Redesigning a minibinder for an NlpC/P60 domain

The surface this binder covers is a patch of loops, flanked by bits of helix and strand, on an NlpC/P60 domain-containing protein from Sphingomonadales. The binder is a helical protein of 92 residues. Nothing here is measured: the structures are predictions, and each effect on binding is a model's assessment of the interface.

Target sequence, possibly one domain of the full protein: MAPHDGTIGHAIAAAAARLLGARFRLHGRNPATGLDCVGVVACAFAGAGISLELPQGYHLRNASISGFVRMIEGSALRQAATPIKPGDVILVVPGPAQHHLLVAENGQSFIHAHASLRKVVRATGALPWPIDMIWRFDRKFEPKEIRTWRR

Starting binder: MSRLDEIRLQAQELDEEMAEFLEEIDDRVDENEDNEELNELMDEFDEASMYYYSLFYDIISTGNDADEYVEELDEDRERVEEAIEEIEEFLA

The binder's second helix makes most of the initial contacts, with its first helix alongside. Each candidate is made from the best design so far, the incumbent, and compared with it. Mutations are always in the binder.

1. D15Y replaces an aspartate in the first helix that rests against the target's Pro96. The candidate underperforms in silico and is dropped. The model cannot place it on the target with confidence, so there are no new contacts to read. A tyrosine ring may be too bulky this close to the proline's loop.

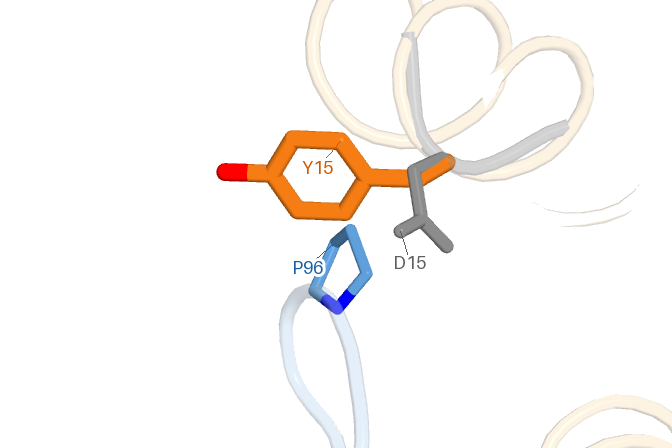
D15Y laid onto the earlier design's pose beside Pro96, with the old side chain in gray, the new one in orange and the target in blue. Here and below, any dashes link polar atoms that lie close in one sampled model; only those that persist from model to model count as bonds in the text.

2. M42L changes a methionine in the second helix that leans on the target's Arg61. Predicted binding is about the same, and the starting design stays. Leucine keeps the arginine contact, while the target's Pro96 trades the binder's Tyr53 for its Ala19. Either nonpolar side chain seems adequate against Arg61.

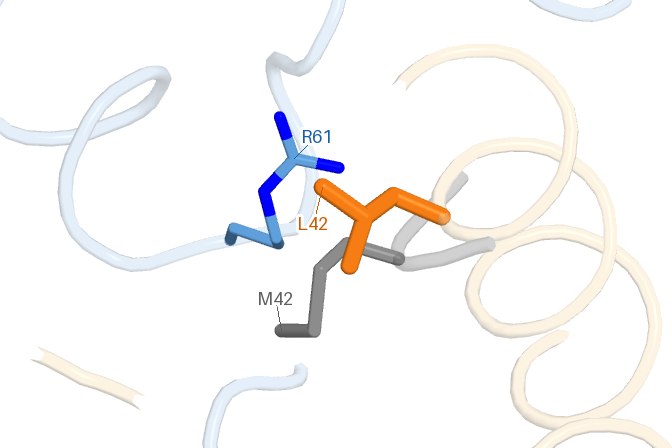
M42L next to the target's Arg61.

3. M42H and M50W come together. Met42 touches the target's Arg61, while Met50 lies against Phe24, Leu26 and Ala115 and hydrogen-bonds through its backbone to Gln98. The pair is predicted to impair binding severely, leaving no reliable pose, and is discarded. A rigid indole may not fit where flexible methionine does, but the histidine could also be responsible.

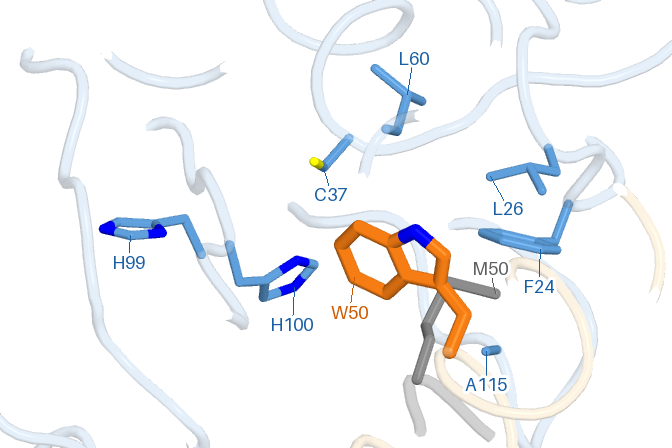
M50W among target residues including Phe24, Leu26, His99, His100 and Ala115.

4. S54R and Y57T alter neighboring turns of the second helix. Ser54 hydrogen-bonds to the target's His114 and Ser116. Tyr57 sits against the target's Pro94, Pro128 and Trp129 and hydrogen-bonds to the Pro94 backbone. This candidate underperforms badly in silico, with no trustworthy placement, and neither mutation is kept. Arginine could crowd the serine's site and threonine could leave the tyrosine's unfilled, but the effects cannot be separated.

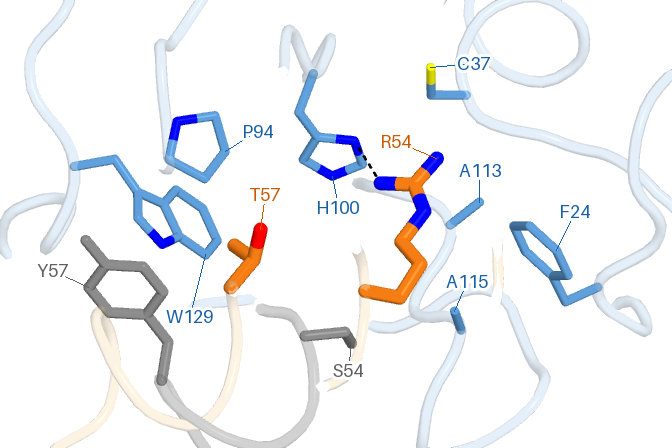
S54R and Y57T, with target residues including Phe24, Pro94, His100, Ala115 and Trp129.

5. D15W puts tryptophan in place of the aspartate that touches the target's Pro96. The model predicts greatly impaired binding, so Asp15 stays. As with tyrosine, no dependable complex emerges. The larger ring does more harm, which suggests that room here is limited.

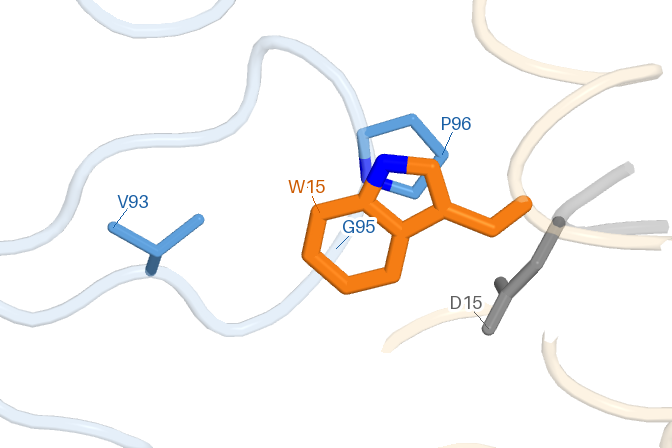
D15W near the target's Val93, Gly95 and Pro96.

6. Y57W exchanges one aromatic for another at the residue touching the target's Pro94, Pro128 and Trp129. It outperforms the starting design in silico and becomes the incumbent. Tryptophan keeps the same partners, including the hydrogen bond to the Pro94 backbone. The contacts alone do not explain the gain, though a broader ring plausibly covers these nonpolar residues better.

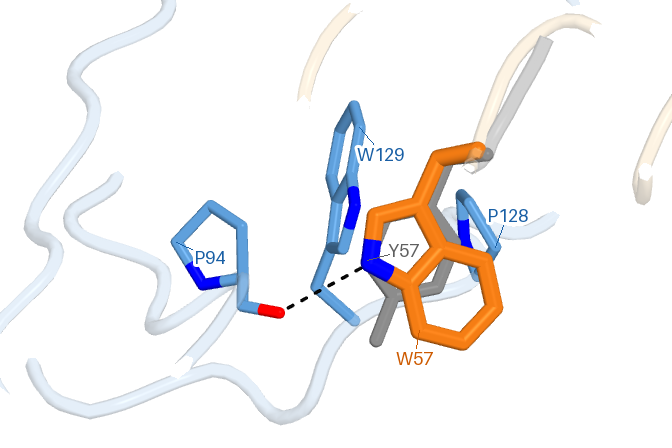
Y57W with the target's Pro94, Pro128 and Trp129.

7. A19L and S54T are tried as a pair. Ala19 only grazes the target's Pro96, and Ser54 hydrogen-bonds to His114 and Ser116. Together they are predicted to impair binding, and both are dropped. Leu19 reaches Pro96, and Thr54 touches His114 but lacks the serine's hydrogen bonds. The binder's Asp43 switches from the target's His59 to His27, and its Glu47 and Met50 lose Leu26. The missing hydrogen bonds are a plausible cause, though this pair cannot establish that.

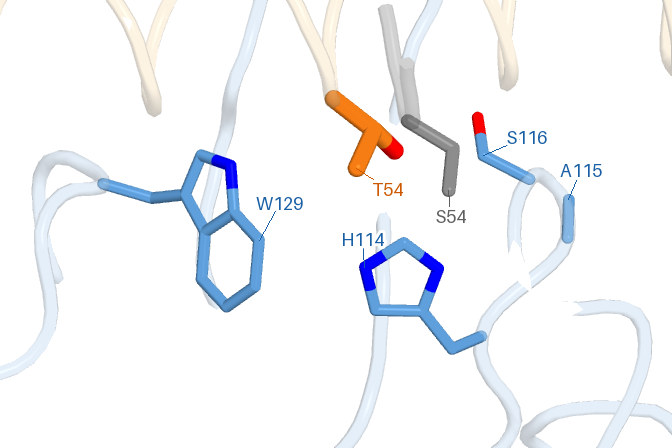
S54T beside the target's His114, Ala115, Ser116 and Trp129.

8. W57I substitutes a branched aliphatic for the tryptophan that lies on the target's Pro94, Pro128 and Trp129 and bonds to the Pro94 backbone. In silico it underperforms by a wide margin, and Trp57 is retained. The binding pose becomes uncertain. Hydrophobicity alone is apparently not enough, since isoleucine has neither the flat face nor the side-chain hydrogen-bond donor that tyrosine and tryptophan share.

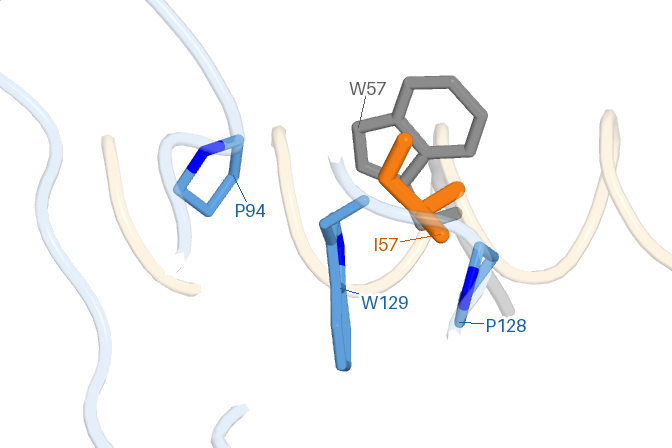
W57I with the target's Pro94, Pro128 and Trp129.

9. D46W replaces an aspartate that forms a salt bridge with the target's Arg61 in the starting model but, in the incumbent, only brushes His59, Leu60, Arg61 and Gln98. The candidate performs on a par with the incumbent in silico and is not adopted. Tryptophan settles against Arg61, as aromatic rings often do with arginine. There seems to be room for bulk here, but no reward for it.

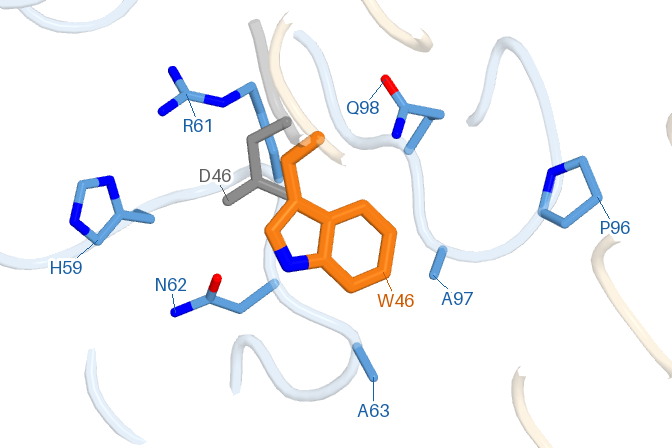
D46W among target residues including His59, Arg61, Asn62 and Gln98.

10. L22I reshapes a leucine in the first helix that is now in marginal contact with the target's Pro96 and Ala97. Predicted binding hardly moves, so leucine stays. Isoleucine meets the target's Ala63 and Ala97. The binder's Asp43 swaps its hydrogen bond to His59 for a salt bridge with Arg61, and its Trp57 loses Pro128. These gains and losses may simply cancel.

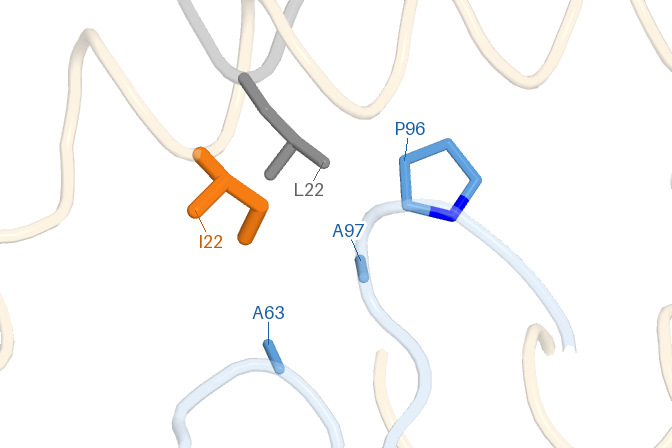
L22I near the target's Ala63, Pro96 and Ala97.

11. A19V enlarges the alanine that just reaches the target's Pro96. The result is level with the incumbent in silico, and the mutation is not carried forward. Valine does make fuller contact with the proline, but that small nonpolar addition seems to be worth little.

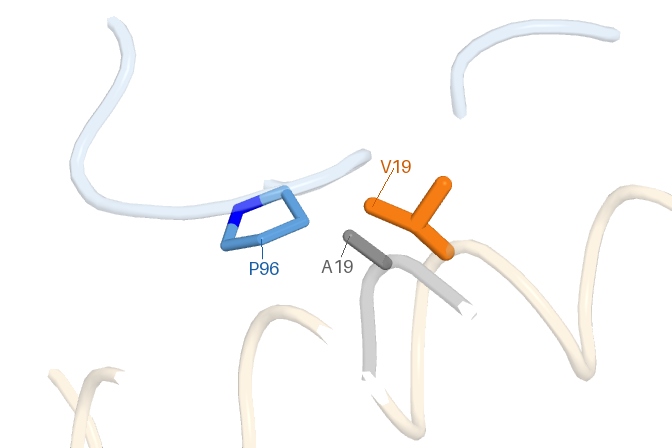
A19V beside the target's Pro96.

12. S54T, this time alone, adds a methyl group to the serine that hydrogen-bonds to the target's His114 and Ser116. It is predicted to impair binding and is set aside. Threonine touches Ser116 but forms none of those hydrogen bonds, despite keeping a hydroxyl. Its branch probably prevents the right orientation. This mutation could therefore account for the loss in candidate 7 without any help from A19L.

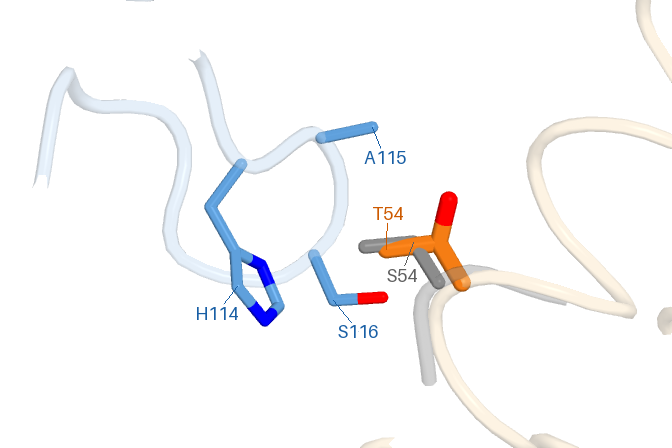
S54T with the target's His114, Ala115 and Ser116.

13. M50Q puts a polar side chain of similar length in place of the methionine that contacts the target's Phe24, Leu26, Leu60 and Ala115 and makes a backbone hydrogen bond to Gln98. The candidate outperforms the incumbent in silico and takes its place. Gln50 only skims the target's Phe24, Leu26, Asn62, Gln98 and Ala115. Elsewhere, the binder's Leu22 gains Ala97, Asp43 moves its hydrogen bond from His59 to His27, Glu47 loses Leu26 and Trp57 loses Pro128. These contacts offer no clear explanation, though a flexible amide may let the helix settle more comfortably.

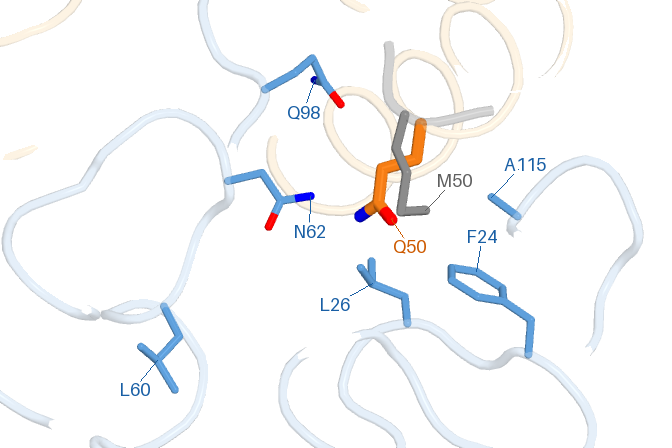
M50Q among the target's Phe24, Leu26, Leu60, Asn62, Gln98 and Ala115.

14. D15A trims the aspartate lying against the target's Pro96 down to a methyl group. The model predicts impaired binding, and the incumbent stands. Alanine still touches the proline, the binder's Tyr51 gains a hydrogen bond to Arg118, and its Leu22 loses Ala97. Since smaller and larger replacements both lose ground, bulk cannot be the whole story. Aspartate's charge or polarity may matter in a way the contacts do not show.

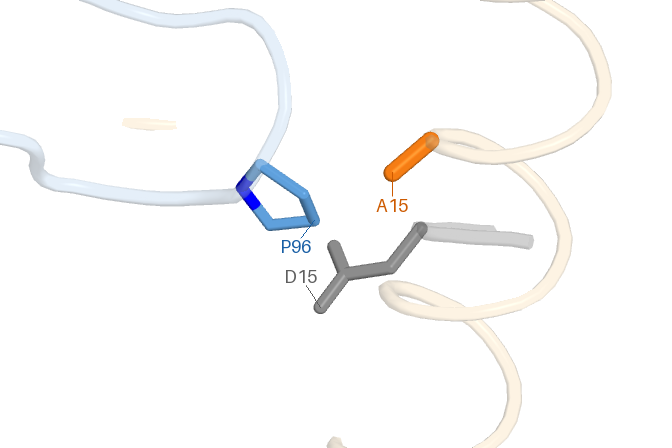
D15A next to the target's Pro96.

15. L22M and D46E change a residue in each contacting helix. Leu22 rests on the target's Ala63 and Ala97, while Asp46 has only glancing contact with Leu26, Arg61 and Asn62. The combination is predicted to improve binding and becomes the incumbent. Met22 keeps Ala97, and Glu46 lies against Leu26 and Arg61, forming a salt bridge with the arginine. The binder's Ser54 loses its hydrogen bond to His114 and its packing against Ala115 and Ser116. Glutamate's longer reach is an appealing explanation, but the methionine may contribute too.

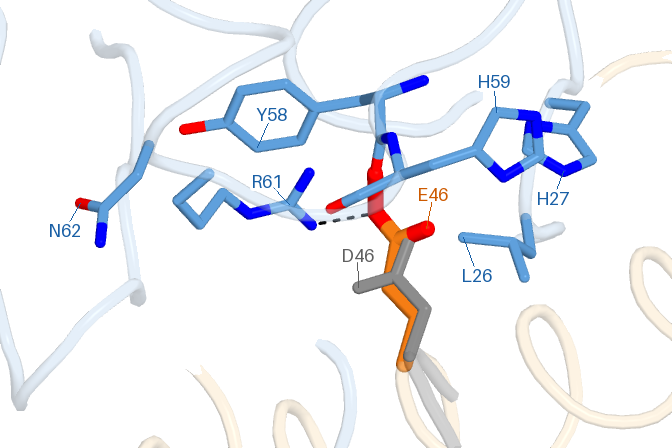
D46E with target residues including Leu26, His27, His59 and Arg61.

16. E46L removes the charge from the residue that touches the target's Leu26 and pairs with Arg61. It underperforms in silico, so Glu46 stays. Leucine still contacts both residues but cannot form the salt bridge. New contacts from the binder's Met22 to Asn62, Tyr53 to Pro96 and Ser54 to His114 do not make up the difference. A well-placed charge seems to be what helps, which would also fit tryptophan merely tying with a loosely engaged aspartate.

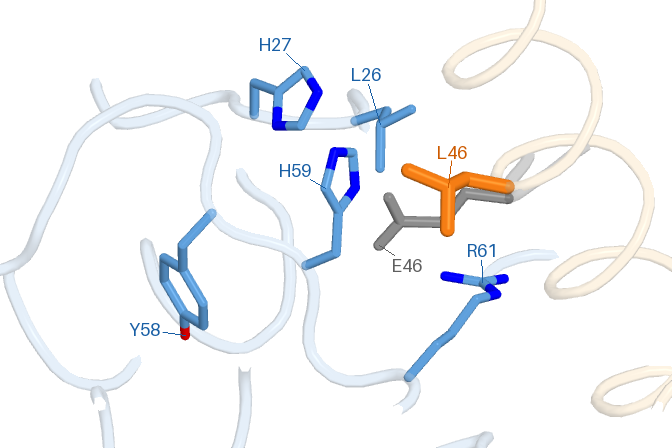
E46L near the target's Leu26, His27, Tyr58, His59 and Arg61.

17. S49A takes the hydroxyl off a serine that is only just in reach of the target's Gln98. Predicted binding is essentially unchanged, and serine is kept. Alanine makes the same faint contact, so the hydroxyl appears to contribute little.

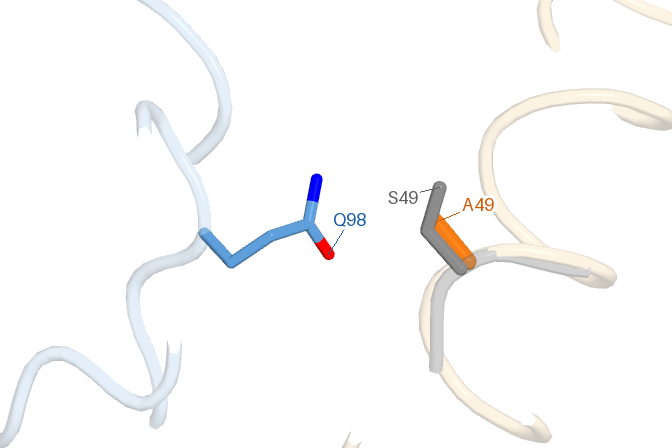
S49A beside the target's Gln98.

18. Q50H replaces the glutamine that lightly touches the target's Phe24, Leu26, Gln98 and Ala115. It is predicted to impair binding sharply and is rejected. Histidine makes only slight contact with the target's Leu26, Asn62, Gln98, His99 and Ala115, while the binder's Met22 gains Ala63. Nothing in those contacts explains so large a drop. A rigid ring may suit this site poorly, which would fit both the tolerance of methionine and glutamine and the result for the pair containing M50W.

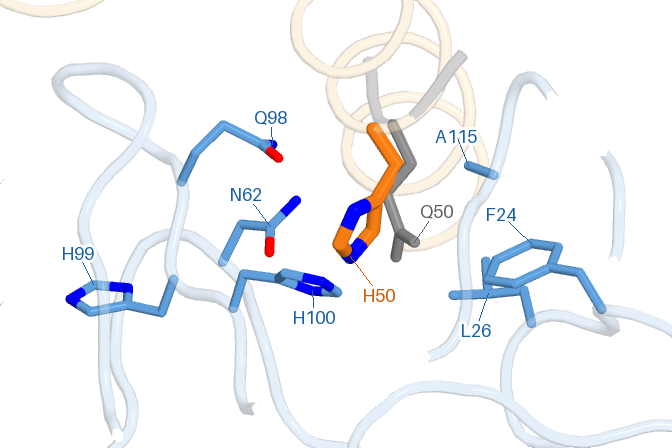
Q50H among target residues including Phe24, Leu26, Gln98, His99 and Ala115.

The best design overall is candidate 15, which carries L22M, D46E, M50Q and Y57W. It far outperforms the starting binder in silico, and its interface is predicted with confidence.

Final binder: MSRLDEIRLQAQELDEEMAEFMEEIDDRVDENEDNEELNELMDEFEEASQYYYSLFWDIISTGNDADEYVEELDEDRERVEEAIEEIEEFLA

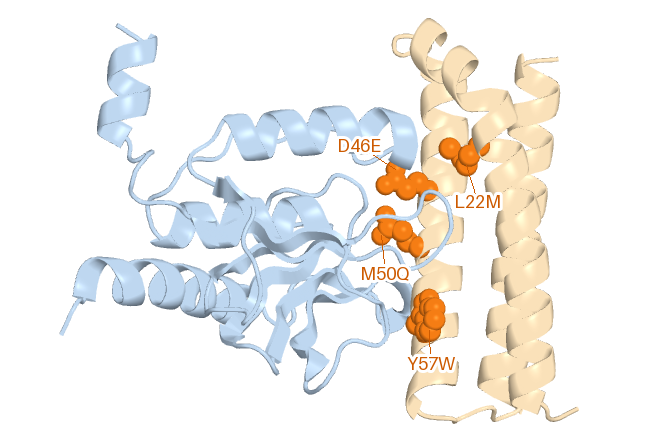
The final complex, with the target in pale blue, the binder in pale orange and the side chains that differ from the start as orange spheres.

So what does this target want? The predictions favor a large aromatic that can donate a hydrogen bond at binder position 57, with tryptophan the best tried against the target's Pro94 and Trp129. They favor serine at 54, bonded to the Ser116 backbone, and glutamate at 46, long enough to pair with Arg61. Position 50 does best with flexible, polar glutamine, and position 15 with aspartate beside Pro96.

The rest of the modelled interface comes from the binder's Tyr51 on the target's Phe24, Ala115 and Arg118, Tyr53 on Pro94, Gly95 and Gln98, and hydrogen bonds from Asp43 to His27 and Asp58 to His114. None of these positions is mutated, so their preferences are untested. Position 22 accepts several medium-sized nonpolar side chains near the target's Ala97, and conservative swaps at 19, 42 and 49 make little predicted difference.

The predictions argue against aromatics or alanine at 15, rings at 50, threonine at 54, isoleucine at 57 and giving up the salt bridge at 46. On this surface they favor specific shapes and well-placed polar groups over simply adding hydrophobic contact.